# Designing a minibinder against a PAAR domain-containing protein

The target is a PAAR domain-containing protein from Enterobacteriaceae.

Target sequence: MKQYTNEFTAQIQASFNEPTFTPEQIASMAESARAIIAEQRETNRLHPVIGIYRFATVGSLTRRGGIVHETNHEAKMQAENGEMMSIALKGDEVVYPDGTTARIATSTGKSKTCKGRGIALVGSKLDNGDEIISTPQSGVMCPVRRGIPFPEDFLADEATA

Starting binder: MKKLTKEEKEALIELAKKAIENDKVKVKHSPELNELIVKYYSGKSFRFNGLNIDYDDDFDLYFPIDNEFLEKVIKELKK

This is the structural model for those sequences.
Amino acid sequence: MKQYTNEFTAQIQASFNEPTFTPEQIASMAESARAIIAEQRETNRLHPVIGIYRFATVGSLTRRGGIVHETNHEAKMQAENGEMMSIALKGDEVVYPDGTTARIATSTGKSKTCKGRGIALVGSKLDNGDEIISTPQSGVMCPVRRGIPFPEDFLADEATA
Amino acid sequence: MKKLTKEEKEALIELAKKAIENDKVKVKHSPELNELIVKYYSGKSFRFNGLNIDYDDDFDLYFPIDNEFLEKVIKELKK
Repeated sequence: MKQYTNEFTAQIQASFNEPTFTPEQIASMAESARAIIAEQRETNRLHPVIGIYRFATVGSLTRRGGIVHETNHEAKMQAENGEMMSIALKGDEVVYPDGTTARIATSTGKSKTCKGRGIALVGSKLDNGDEIISTPQSGVMCPVRRGIPFPEDFLADEATA
Repeated sequence: MKKLTKEEKEALIELAKKAIENDKVKVKHSPELNELIVKYYSGKSFRFNGLNIDYDDDFDLYFPIDNEFLEKVIKELKK
């Protein structure tokens, strides 16, 4: 299955800047709708997207050759190829070719959780020092905006929370 | 937690309807439609393909948006 990284390609960057609505559509909108668009465009201008963190799933790969293992929870998302994939969460298991395992230790933190557990990302650390480096889905991500820090618990181990 | 005012709901419904009508709207990764998501789901559990995510506005979540999703959002905002 194709793997996607946090690489911030020119295509991804351009997608954040592409207007959704034409000037004619905006002119036809009520002032409150126009205000939402203007506010979002101002945010995008002042704090452009400069990077991404994609959601990890079952089948995500780690730097040391581990694979995120199928879980018992039913938190799923649809991949681009139409397959349903289990979303990886903090505490989920990674399995290595030699049969040893590690646990996902860092996540989105408290800001975005599933069943009370933070969501694992490409860039999440494992409890053995390994790192998730790719994921088999491309569509769901957390953008990094210049000048807007993530919360302190974002991709932080328990000691920093 | 933020609550949506009547005016905010009406604005979000208008944005979703315009996006559906345009046929030219890219249904993936739209910054303007992400504002719709932030306003709608702020302080609520986010439901995506059977997944409940507790969502707030600490940082953005960027995800595919299609006409089917937009129709569901409109229906919810009209309740």

All structures here are computer models, and their effects on binding are predicted rather than measured.

## The first helix and the loops

What happens when the starting binder, the first parent, takes Ala19Ile and Tyr62Phe?

Prediction: Affinity falls. Ile19 keeps alanine's contact with target Phe21 and adds target Thr20. Phe62, lacking the hydroxyl, still meets target Phe16 and keeps its backbone hydrogen bond to target Met141, but stops packing against that methionine. Binder Glu32 also loses its salt bridge to target Arg41.

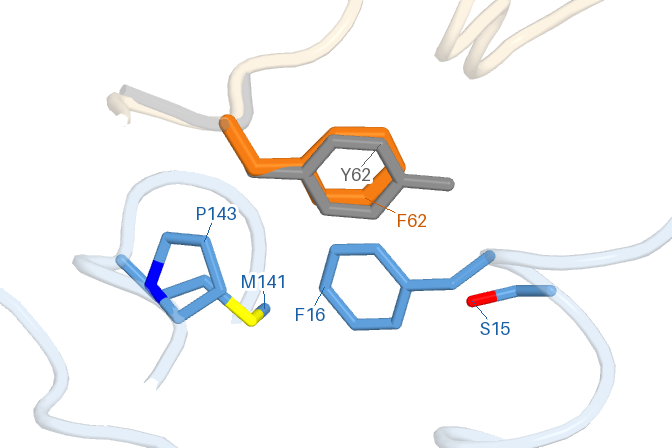
Tyr62Phe near target Phe16 and Met141, with the old side chain gray, the new orange and target residues blue. Here and below, any dashes link polar atoms that lie close in one sampled model; the text follows the consensus of the predictions, so the two can differ.

How does a mutant with Glu14His and Lys28Tyr fare?

Prediction: Computed affinity drops sharply. The parent's Glu14 lies against target Met29 and hydrogen-bonds to the backbone of target Ala30, while Lys28 only grazes target Glu80. The mutant cannot be placed reliably, so its contacts are unknown.

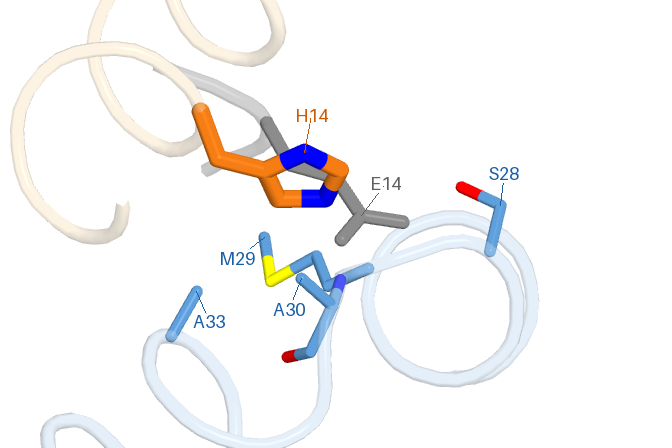
Glu14His near target Met29 and Ala30.

What about Ala11Lys with Phe59Ile?

Prediction: Affinity falls steeply, and no dependable pose emerges. Binder Ala11 sits against target Ser32 and Ala33, where lysine may not fit. Binder Phe59 covers a patch including target Phe150, Pro151 and Phe154. Either edit could be responsible.

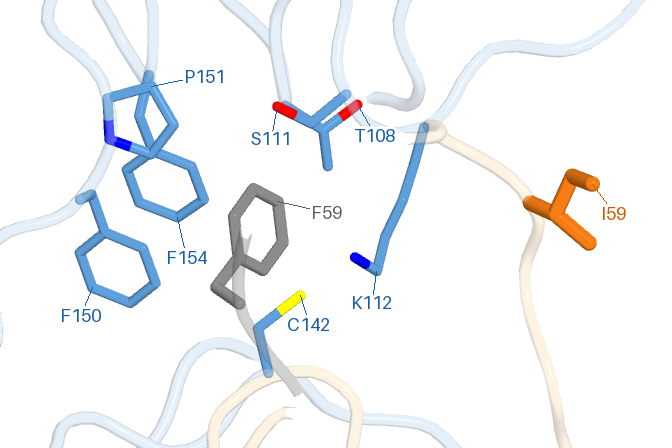
Phe59Ile laid onto the parent's pose, near target Phe150, Pro151 and Phe154.

What do Phe59Thr and Asp60Glu do together?

Prediction: Affinity rises, and this mutant becomes the parent. Thr59 gives up much of the ring's packing but still touches target Ser111 and Pro151 and hydrogen-bonds to target Lys112. The longer Glu60 keeps the salt bridge to target Arg145, now packs against it too, and bonds through its backbone to target Lys112. These polar contacts may compensate for the ring.

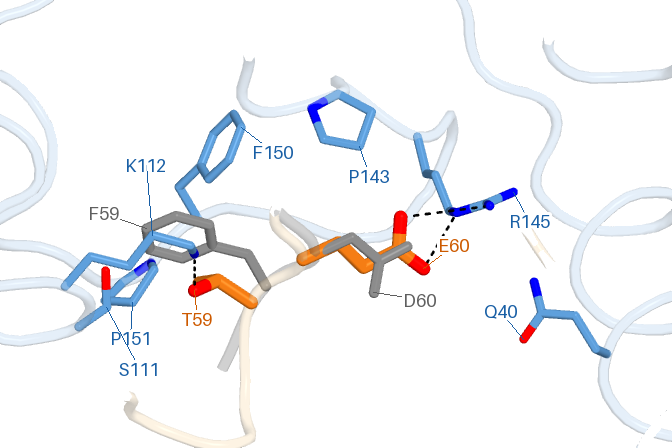
Phe59Thr and Asp60Glu near target Ser111, Lys112, Arg145 and Pro151.

How does this parent respond to Ala19Met and Asn22Leu?

Prediction: Modelled affinity falls a long way. Met19 touches target Phe21, as alanine does. Leu22 packs against target Phe21 and Gln25, but its hydrocarbon side chain cannot replace asparagine's hydrogen bonds to target Thr20 and Gln25, a plausible cost.

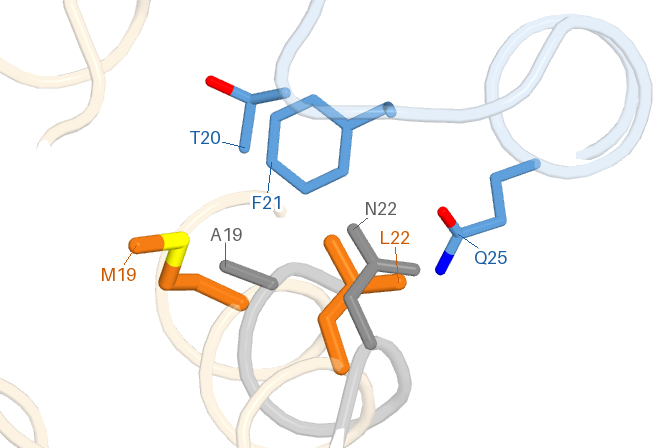
Asn22Leu and Ala19Met near target Thr20, Phe21 and Gln25.

## The second strand and other contact sites

What follows from Tyr55Ile and Tyr62Asp?

Prediction: Affinity declines. Binder position 55 only brushes target Ser111 either way. Asp62 keeps the backbone bond to target Met141 but puts a charge against nonpolar target Phe16 and Pro143, probably a poor match. Binder Thr59 also loses its contacts.

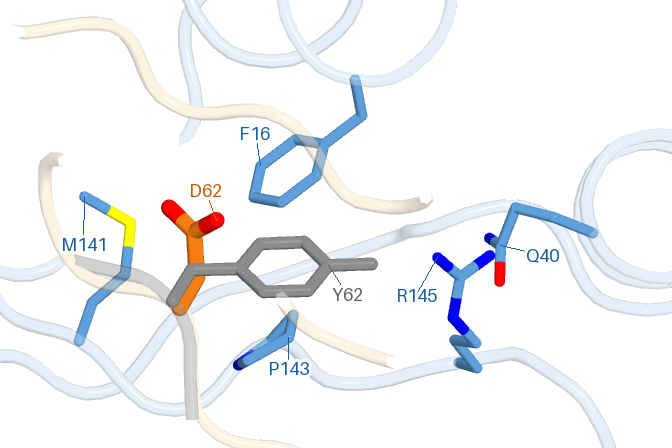
Tyr62Asp near target Phe16, Met141 and Pro143.

Where do Asp54Glu and Leu61Arg lead?

Prediction: There is a large fall in affinity, and the binder shifts. Position 54 loses its backbone pairing with target Thr113. Leu61 rests on target Phe55 and Lys112, whereas Arg61 meets target Met84 instead. A positive charge may be unwelcome beside that ring and lysine.

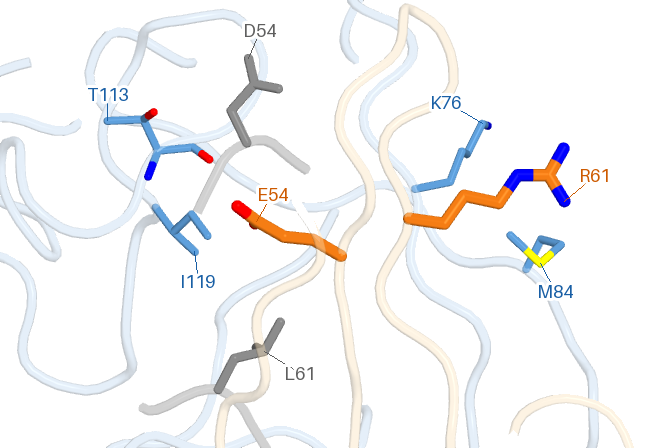
Leu61Arg and Asp54Glu near target Met84 and Thr113, with the parent laid onto the new pose.

What if the edits are Leu51Phe and Glu60Asp?

Prediction: Expected affinity falls. Phe51 loses leucine's contact with target Ile87, and Asp60 loses glutamate's hold on target Lys112, Pro143 and Arg145. Aspartate does reach that arginine in the starting design, so its shortness is not the whole explanation.

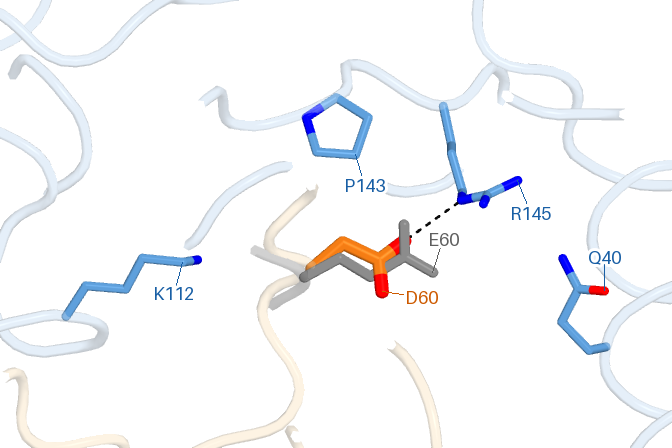
Glu60Asp near target Lys112, Pro143 and Arg145.

How does Glu14His do alongside Leu61Gln?

Prediction: Affinity falls far below the parent's, with no trustworthy placement. The edits replace the side chains serving target Met29 and Ala30 at one site and target Phe55 and Lys112 at another. Both His14 mutants lack a reliable pose, which casts suspicion on histidine without isolating it.

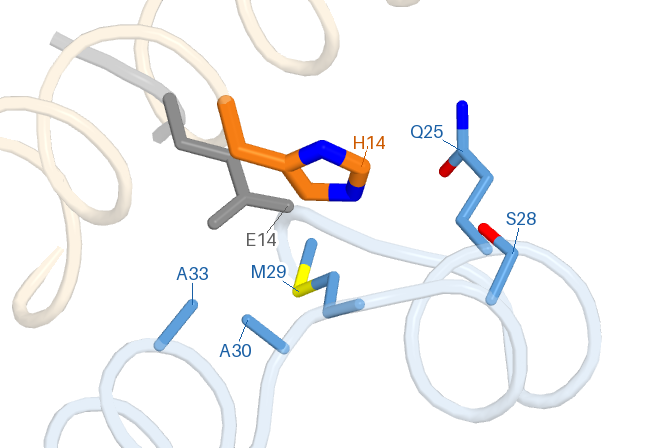
Glu14His near target Ser28, Met29 and Ala30.

What comes of Asn49Leu with Tyr62Ile?

Prediction: Affinity goes down. Leu49 trades packing on target Gln78 for a backbone bond to it. Ile62 touches target Phe16 and Pro143 but no longer packs against target Met141. Binder Pro31 also leaves target Phe16, so the tyrosine ring may help organize this patch.

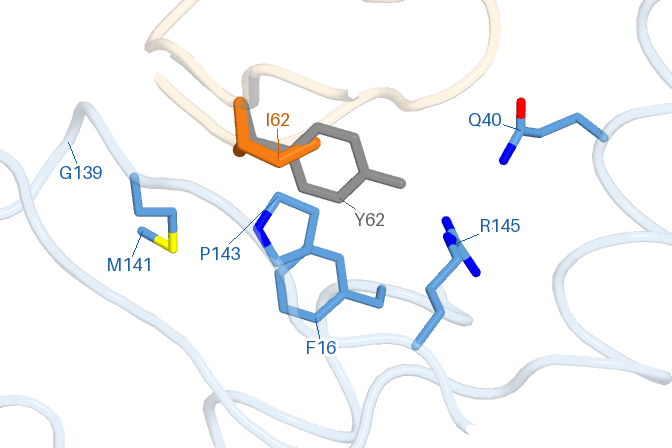
Tyr62Ile near target Phe16, Met141 and Pro143.

And Glu14Phe with Tyr62Glu?

Prediction: Computed affinity plunges, and the pose is too uncertain to read. Phenylalanine's side chain cannot reproduce Glu14's hydrogen bond to target Ala30, and Glu62 would bring charge to target Phe16 and Met141. Either might matter.

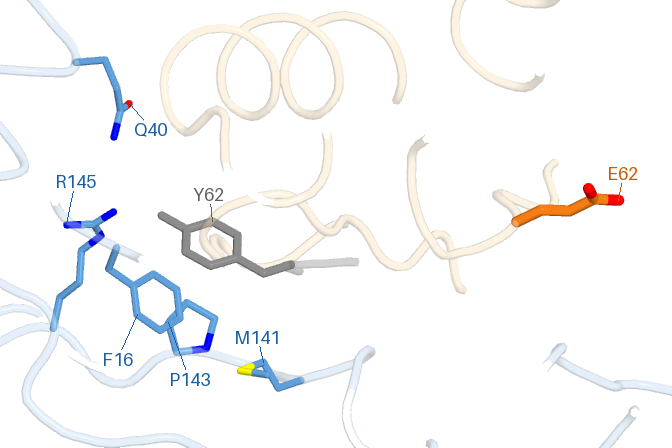
Tyr62Glu laid onto the parent's pose, near target Phe16 and Met141.

What is the effect of Thr59His and Tyr62Met?

Prediction: Affinity falls. His59 gains target Phe150 but leaves target Ser111, while Met62 preserves tyrosine's contacts with target Phe16 and Met141. These local changes explain little, though binder Ile53 also comes away from target Lys112 and Ile119.

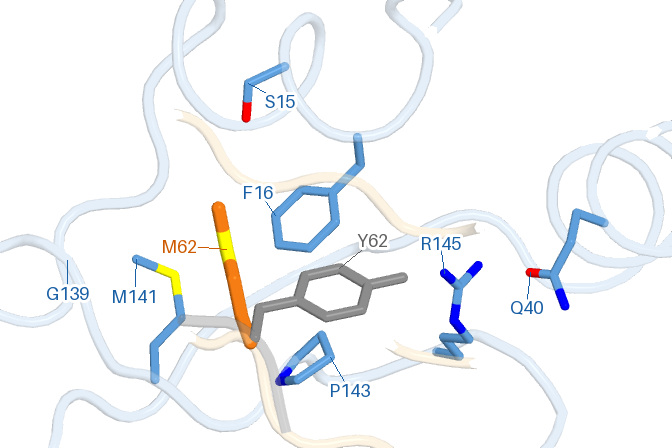
Tyr62Met near target Phe16, Met141 and Pro143.

## The helices around target Phe21

How do Ala19Val and Gly50Glu compare with the parent?

Prediction: Affinity drops steeply. Val19 still touches target Phe21, while Glu50 loses glycine's faint contact with target Glu74 and Lys76. Branched valine suits helices less than alanine does, and the loop may need glycine's flexibility, but the contacts do not settle the cause.

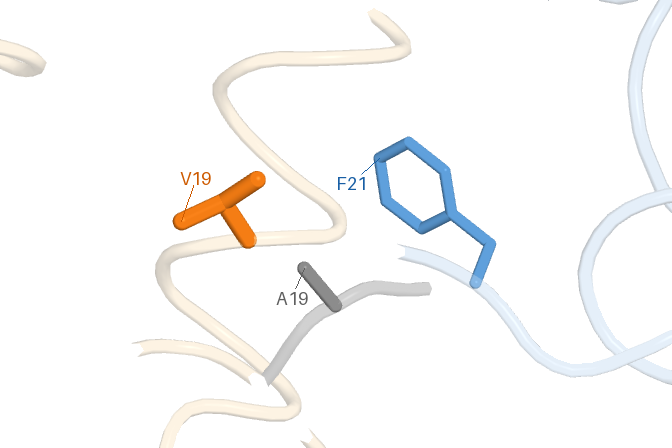
Ala19Val near target Phe21.

What happens with Leu15Phe and Val25Met?

Prediction: Modelled affinity rises, and both edits pass into the new parent. Like leucine, Phe15 contacts target Phe21, Met29 and Ile37, but it exchanges target Ala33 for Ile36. The ring may fill this hydrophobic patch better. Met25 only skims target Thr20, while binder His29 gains a hydrogen bond to the backbone of target Gly139.

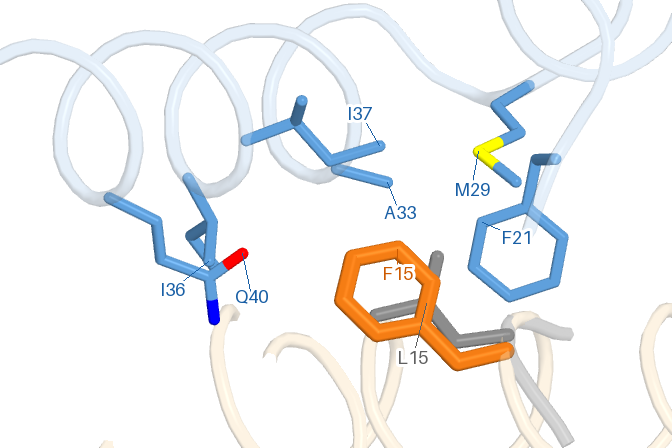
Leu15Phe near target Phe21, Met29, Ile36 and Ile37.

What does Phe15Leu do when paired with Asn52Ser?

Prediction: Affinity falls. Leu15 regains target Ala33 and loses target Ile36, while binder position 52 stays marginal, near target Cys114. Since Met25 remains, this supports a benefit from Phe15, though Asn52Ser clouds the comparison.

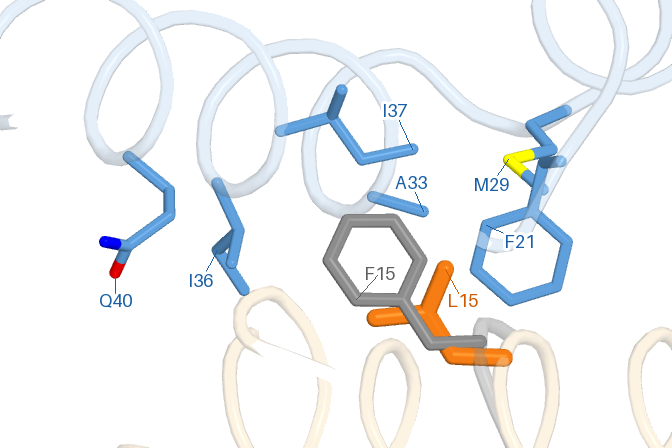
Phe15Leu near target Phe21, Ala33 and Ile36.

How about Ala19Thr and Pro64Val?

Prediction: The fall in affinity is large. Thr19, like alanine, hardly reaches target Phe21. Val64 keeps proline's packing on target Gly139 and adds a backbone bond, but binder His29 loses that glycine and binder Asn22 loses its bond to target Thr20. The new bond may not repay those losses.

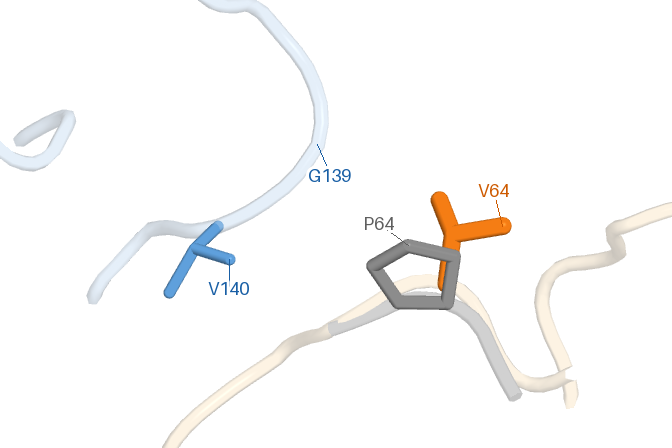
Pro64Val near target Gly139 and Val140.

What results from Glu32Ala and Glu60Trp?

Prediction: Expected affinity falls sharply. Ala32 keeps a backbone bond to target Gln40 but loses the hydrogen bonds to target Thr20 and the packing on target Phe21. Trp60 reaches target Ile148 while giving up target Pro143 and the salt bridge to target Arg145. Removing either carboxylate could be costly.

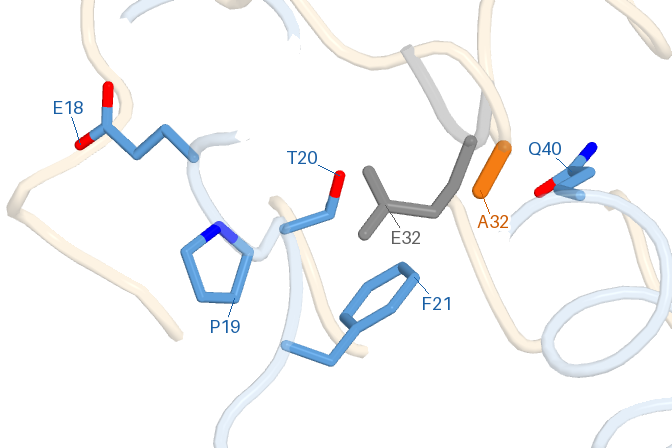
Glu32Ala near target Thr20, Phe21 and Gln40.

## The whole interface

The best design carries Leu15Phe, Val25Met, Phe59Thr and Asp60Glu, and its predicted affinity is far above that of the start.

Final binder: MKKLTKEEKEALIEFAKKAIENDKMKVKHSPELNELIVKYYSGKSFRFNGLNIDYDDDTELYFPIDNEFLEKVIKELKK

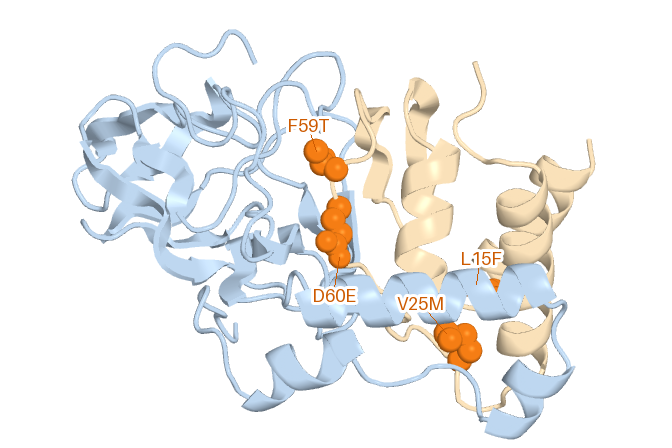
The final complex, with the target pale blue, the binder pale orange and side chains that differ from the start as orange spheres.

Because the edits come in pairs, preferences at single positions are inferences. In and around the binder's helices, the predictions favor phenylalanine at 15 against target Phe21, Met29, Ile36 and Ile37. They also favor keeping Glu14 beside target Met29, and the hydrogen-bonding Asn22 and Glu32 near target Thr20. Position 19 seems best left as alanine, since every mutant with a larger residue there loses predicted affinity.

Along the second strand and the following loop, the predictions favor Leu51 and Ile53 on target Ile87 and Ile119, backbone pairing between Asp54 and target Thr113, and small, polar Thr59 together with Glu60, facing target Lys112 and Arg145. Nonpolar Leu61 suits target Phe55, and aromatic Tyr62 suits target Phe16 and Met141. The changes they disfavor are bulk at 19, charge at 61, replacement of Glu14 or Tyr62, and hydrophobic side chains in place of the polar ones at 22, 32 and 60.